Designing a minibinder for human pikachurin

How does a small helical protein grip a surface that is mostly polar? The site on the laminin G-like domain of human pikachurin spans strands rich in basic residues and loops rich in acidic ones, with a few hydrophobic groups among them. Any polar group a binder covers must be compensated for the water it loses.

The target sequence: IEIPQFIGRSYLTYDNPDILKRVSGSRSNVFMRFKTTAKDGLLLWRGDSPMRPNSDFISLGLRDGALVFSYNLGSGVASIMVNGSFNDGRWHRVKAVRDGQSGKITVDDYGARTGKSPGMMRQLNINGALYVGGMKEIALHTNRQYMRGLVGCISHFTLSTDYHISLVEDAVDGKNINTC

The starting binder: QFSFDGRGAVARARSILEQLRAATSPEEVERLADRLDFLKHDVAEARYILRKEGRSRENAAEFAELDRLFQEAYRLVKELRQ

Backbone model:
Amino acid sequence: IEIPQFIGRSYLTYDNPDILKRVSGSRSNVFMRFKTTAKDGLLLWRGDSPMRPNSDFISLGLRDGALVFSYNLGSGVASIMVNGSFNDGRWHRVKAVRDGQSGKITVDDYGARTGKSPGMMRQLNINGALYVGGMKEIALHTNRQYMRGLVGCISHFTLSTDYHISLVEDAVDGKNINTC
Amino acid sequence: QFSFDGRGAVARARSILEQLRAATSPEEVERLADRLDFLKHDVAEARYILRKEGRSRENAAEFAELDRLFQEAYRLVKELRQ
Repeated sequence: IEIPQFIGRSYLTYDNPDILKRVSGSRSNVFMRFKTTAKDGLLLWRGDSPMRPNSDFISLGLRDGALVFSYNLGSGVASIMVNGSFNDGRWHRVKAVRDGQSGKITVDDYGARTGKSPGMMRQLNINGALYVGGMKEIALHTNRQYMRGLVGCISHFTLSTDYHISLVEDAVDGKNINTC
Repeated sequence: QFSFDGRGAVARARSILEQLRAATSPEEVERLADRLDFLKHDVAEARYILRKEGRSRENAAEFAELDRLFQEAYRLVKELRQ
């Protein structure tokens, strides 16, 4: 098993239709294990490009040590935060689930946090690839939600509860990836 | 070399199921469902790794027991959420 290391300007890209369909539509279920010592960093991003007000997106990442699960289904952002300092260099497990407008994030043994996007839109409709650990021009393409990519490692990437992704082998492209 | 603690996983699944049977609040049910989900992800990952390495027969009895335990536990979670 190859565990990718990200250095802040790294990313992996996925465009396989089987992967992409699992981060779109009426439900999303993302499981990852990660470790980092940086306060900020993108774990996962999929969104319309160019970004416009109420553009569809789904994202998971660290902001000031906390874990943040965010999405916009076309009528406004849900942003669900688990407070803490998950940038302690230890492995953490994160599960982020969306069912329509309703979302839930759980990290390790911490209690779940929930949220709901506003309006009437209940589908995630996105063209384009899935990014893990970062992306090119990250501040531009995330509308400054993230200013940097992950500095750390990601393992155990699963979608739809049991659809395993081999982080490196399944990627169509990768930049600045080391091995942990 | 990757190693899966199949006995430990079965014990954890059984413990979660036992706690679900004794659960007295919706909050407890949701915490247990989250732990069940994390365990299911760990088991799915282990099954995948062993298959890719040509080791599908390792832990076969434990995977079969885990499949049975997951089926019962998720059925109970669905009932308790009603």

All structures and binding effects here are computed estimates, and none has been tested by experiment. Each round changes the baseline, meaning the best binder so far.

1. What does F38→Q/E45→S/K52→Y do in the binder's second helix? The start has no reliably modeled placement, so the old contacts are unknown. Result: The design ranks worse. Its placement is also uncertain, leaving no contacts to explain why.

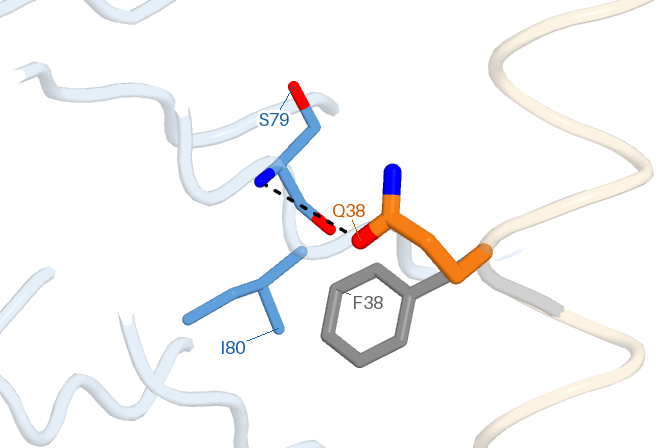
F38→Q near target S79 and I80, with the old binder overlaid on the new pose; close-ups show old side chains gray, new ones orange and target residues blue. Dashes in these pictures mark polar contacts in a single prediction; the text goes by what most predictions agree on, which may be fewer bonds.

2. Suppose the same helix takes on aromatic rings through D37→Y/I49→Y/K52→F? Result: The predicted effect is negative. No dependable binding mode emerges, and no single change can be blamed.

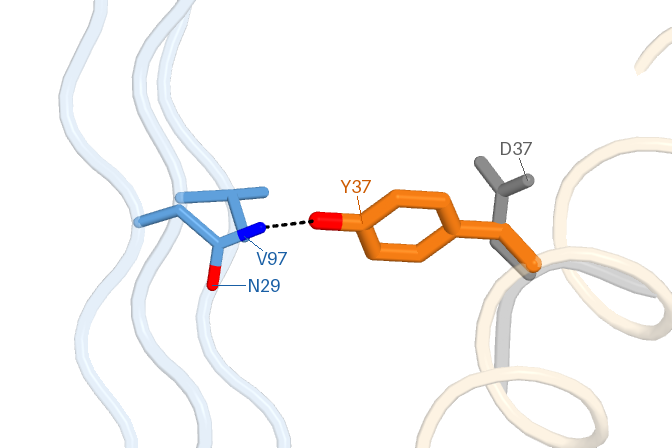
D37→Y near target N29 and V97, with the old binder overlaid on the new pose.

3. What about R57→G/A60→D/K78→R, the first in a binder loop and the others in the third helix? Result: The ranking is essentially unchanged and the placement unresolved. The start remains the baseline.

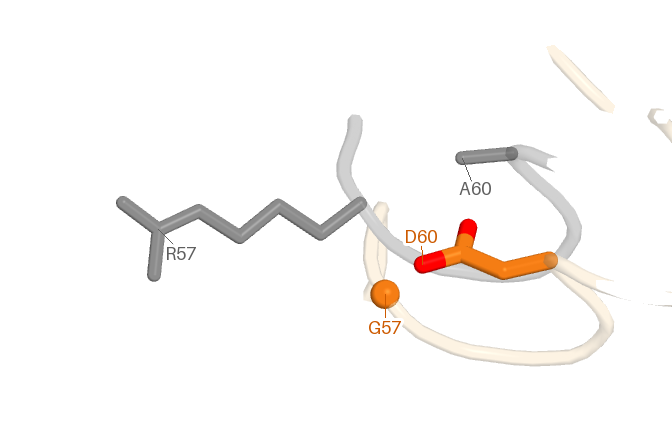
R57→G/A60→D, with no target residue close enough to draw.

4. Back in the second helix, does D37→E matter, keeping the charge while lengthening the side chain? Result: It ranks worse, for reasons the uncertain model cannot reveal.

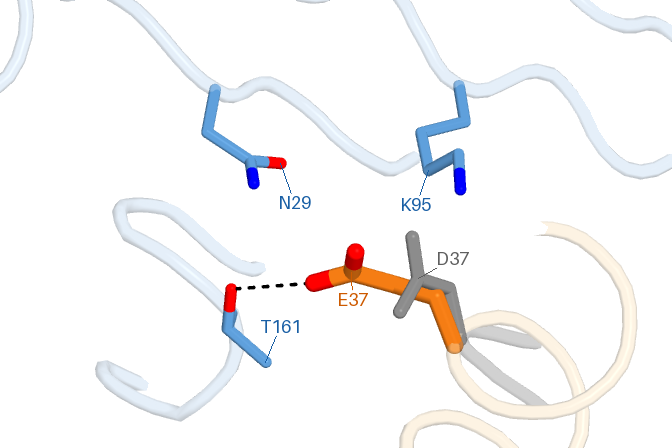
D37→E with target N29, K95 and T161.

5. What if K40→L trades a positive charge on that helix for a hydrophobic side chain? Result: The predicted effect is about neutral, again without a settled placement, and lysine stays.

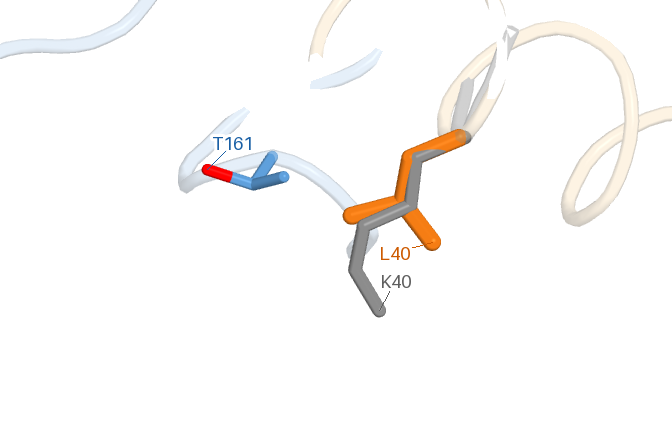
K40→L with target T161.

6. How does proline compare at the same position, K40→P? Result: This design ranks worse. There are no trustworthy contacts to consult, but proline lacks a backbone hydrogen-bond donor and may disrupt the helix.

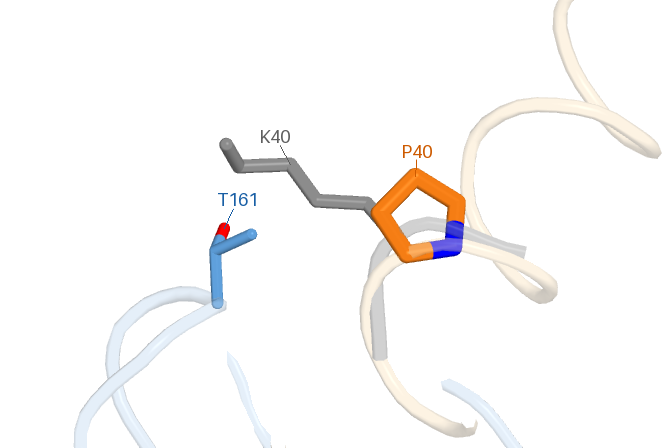
K40→P with target T161.

7. What follows from F38→W/K40→R/E45→R, which enlarges a ring, swaps one base for another and reverses a charge along the second helix? Result: The design ranks better and becomes the baseline, now with a defined binding mode. Binder W38 lies against target strand residues F31, R93, V94 and K95. Binder R40 touches target T161 and forms a salt bridge with D162, while binder R45 meets target H156 and H164. Broader packing and charge pairing plausibly both help, but this round cannot divide the credit.

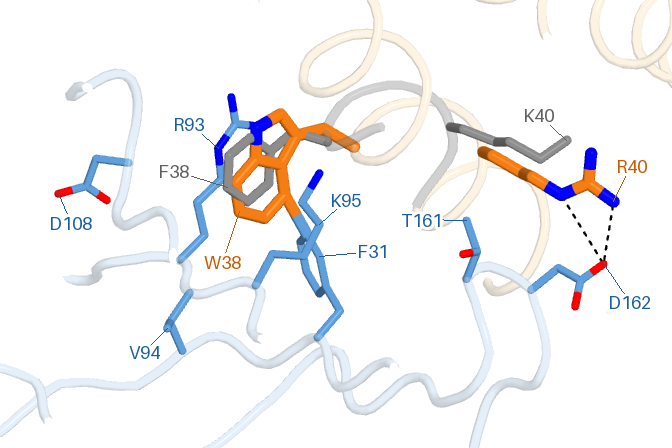
F38→W/K40→R with target F31, R93, V94, K95, D108, T161 and D162.

8. Binder H41, midway along this helix, contacts target F31 and hydrogen-bonds to T158 and the H156 backbone. What does H41→W do? Result: The predicted effect is positive, and the change is kept. Tryptophan preserves those interactions and adds target M32, R33 and R93. Nearby, binder D37 reaches target F31 and binder W38 reaches target T106. The wider packing may outweigh the loss of binder D42's salt bridge to target R33 and binder Y48's contact with target S166.

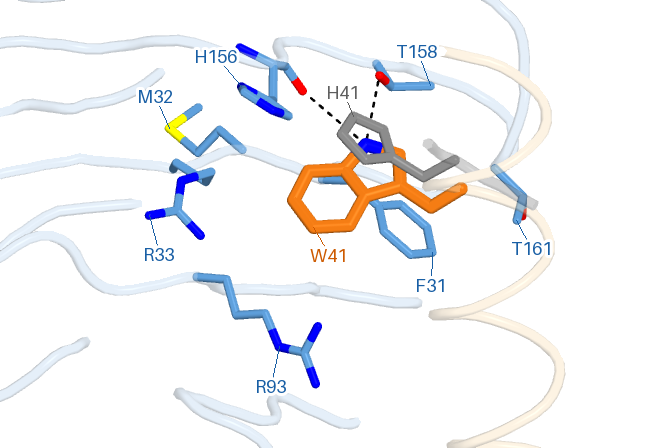
H41→W with target F31, M32, R33, R93, H156 and T158.

9. Farther along the helix, binder I49 rests against target I1. How does I49→Y fare? Result: It ranks better and joins the baseline. Tyrosine keeps that contact and also reaches the target's loop residue H164, hydrogen-bonding to it. Binder F2 now touches target I1, and binder Y48 regains target S166. In this baseline, tyrosine may help seat the end of the helix.

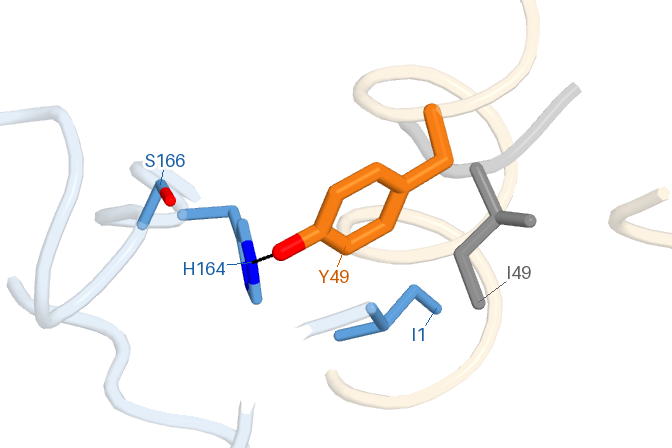
I49→Y with target I1, H164 and S166.

10. Binder W38 covers target F31, R93, V94 and K95. What happens with W38→V, smaller but still hydrophobic? Result: The design ranks far worse. Valine makes no consistent target contact, and the binder sits differently. Tryptophan, which stays, probably anchors the helix by spanning a patch that valine is too short to cover.

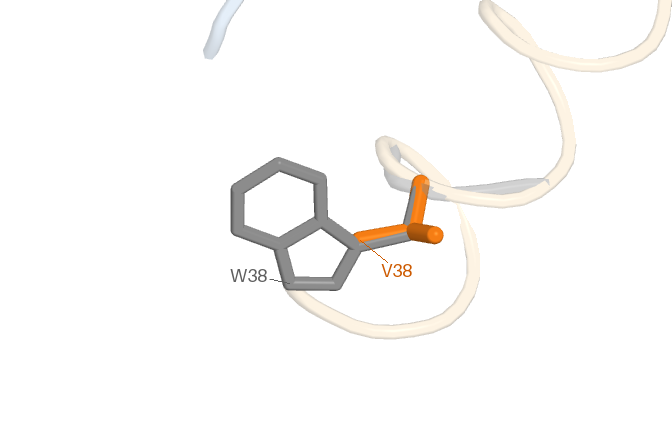
W38→V, with the old binder overlaid on the new pose and no target residue close enough to draw.

11. Binder Y48, also in the second helix, leans on target H164 and S166. What comes of removing its hydroxyl with Y48→F? Result: The predicted effect is strongly negative, so tyrosine stays. Phenylalanine retains only target H164. Binder R40 loses packing against target D162, and binder W41 loses target R93 and a hydrogen bond to the H156 backbone. Target R33 regains its salt bridge with binder D42 but now lies near the like charge of binder R45. The hydroxyl may suit this polar loop and help align the whole helix.

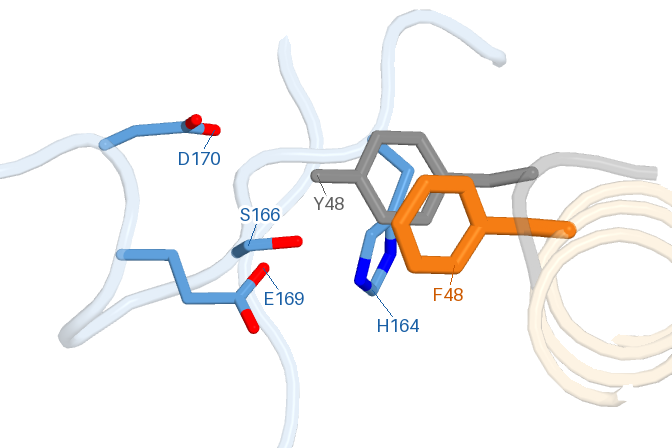
Y48→F with target H164, S166, E169 and D170.

12. What should we expect from W41→Y/Y48→S/Y74→N? Binder W41 covers the target patch around F31 and T158, binder Y48 meets target H164 and S166, and binder Y74, in the third helix, only grazes target T161. Result: This ranks far worse, and the placement becomes unreliable. Shrinking two interface aromatics is a plausible cause, though no change is isolated.

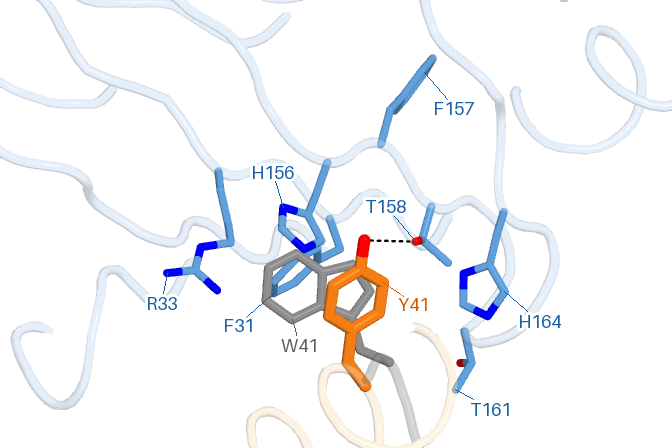
W41→Y with target F31, R33, H156, F157, T158, T161 and H164.

13. How about W41→I/Y48→Q/Y49→M? It replaces those same two interface aromatics along with binder Y49, which contacts target I1 and H164. Result: The predicted effect is strongly negative, and the baseline stands. Binder I41 touches target F31, T158 and T161 without hydrogen bonding, binder Q48 keeps only target H164, and binder M49 just brushes target E2. Binder R40 loses its packing against target T161 and D162. New salt bridges, from binder D42 and R45 to target R33 and E2 respectively, apparently cannot offset the combined losses.

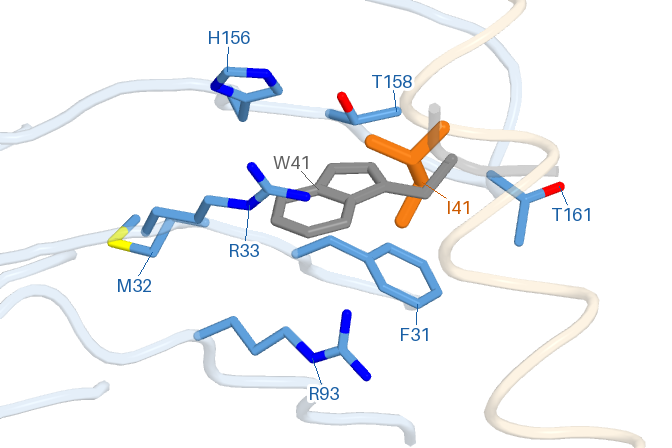
W41→I with target F31, M32, R33, R93, H156, T158 and T161.

14. Binder W41 touches target F31, M32, R33 and R93 and hydrogen-bonds with H156 and T158. What does W41→S do on its own? Result: It ranks slightly better and is carried forward. Serine keeps the target F31 contact and the T158 hydrogen bond, and its backbone hydrogen-bonds to that of target T161. Binder D37 also reaches T161, and binder D42 recovers its salt bridge with target R33. Bulk therefore seems optional here: tryptophan may offer broad packing, while serine may leave room for neighboring polar interactions.

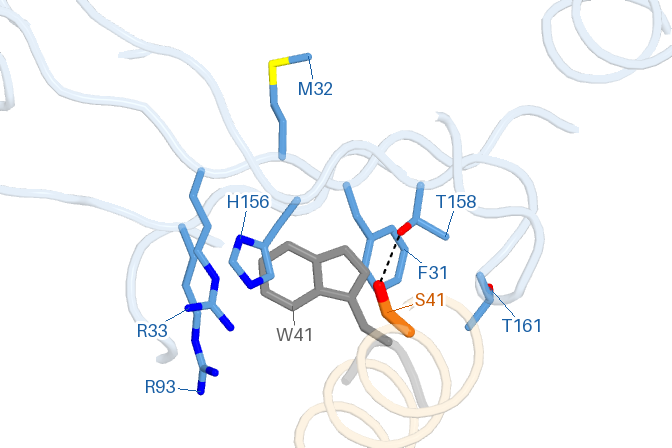
W41→S with target F31, M32, R33, R93, H156, T158 and T161.

15. Binder Y49 now rests against target H164 and hydrogen-bonds to it. What does reverting it, Y49→I, do? Result: The ranking hardly moves, and the baseline keeps tyrosine. Isoleucine returns to target I1, while binder K52 loses a salt bridge with target E169. Tyrosine's earlier advantage may have depended on binder W41, though the contacts do not show how.

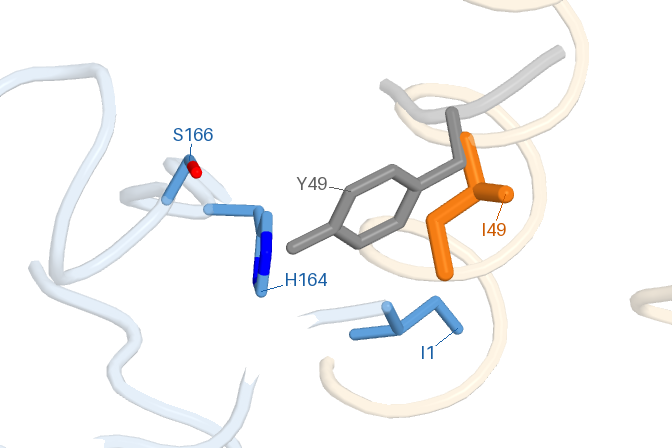
Y49→I with target I1, H164 and S166.

The best design comes from round 14. It carries F38→W/K40→R/H41→S/E45→R/I49→Y, ranks far better than the start, and has a confidently predicted interface.

Its sequence: QFSFDGRGAVARARSILEQLRAATSPEEVERLADRLDWLRSDVARARYYLRKEGRSRENAAEFAELDRLFQEAYRLVKELRQ

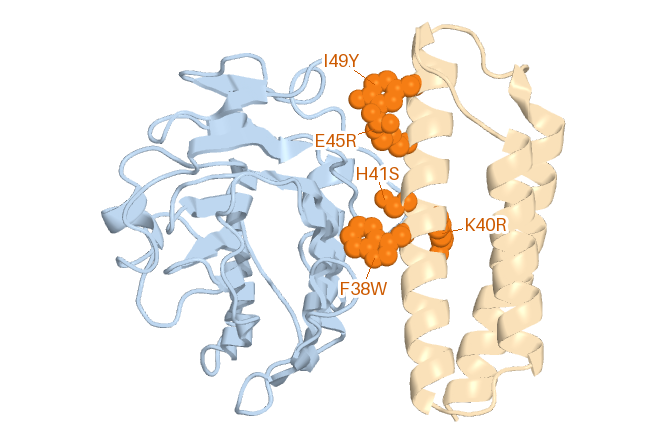
The whole final complex, with the target pale blue, the binder pale orange and side chains that differ from the start as orange spheres.

What, then, does this target want? The predictions favor one helix laid across its strands and loops, with two aromatic anchors: tryptophan at binder position 38, over target F31 and R93 through K95, and tyrosine at 48, against target H164 and S166. In the final model that tyrosine also hydrogen-bonds to target D170. Between the anchors, position 41 favors serine or, nearly as much, tryptophan, both hydrogen-bonding to target T158. With serine there, position 49 accepts tyrosine or isoleucine.

Around these, the favored design matches charges, although these pairings are not individually shown to help. Binder E30, D34, D37 and D42 face the target's basic K104, K95 and R33, while binder R40 and K52 pair with target D162 and E169. Binder R45 lays its long side chain against target H156 and H164. The predictions argue against shrinking binder position 38, removing the hydroxyl at 48, replacing several interface aromatics together, or putting proline into the binding helix.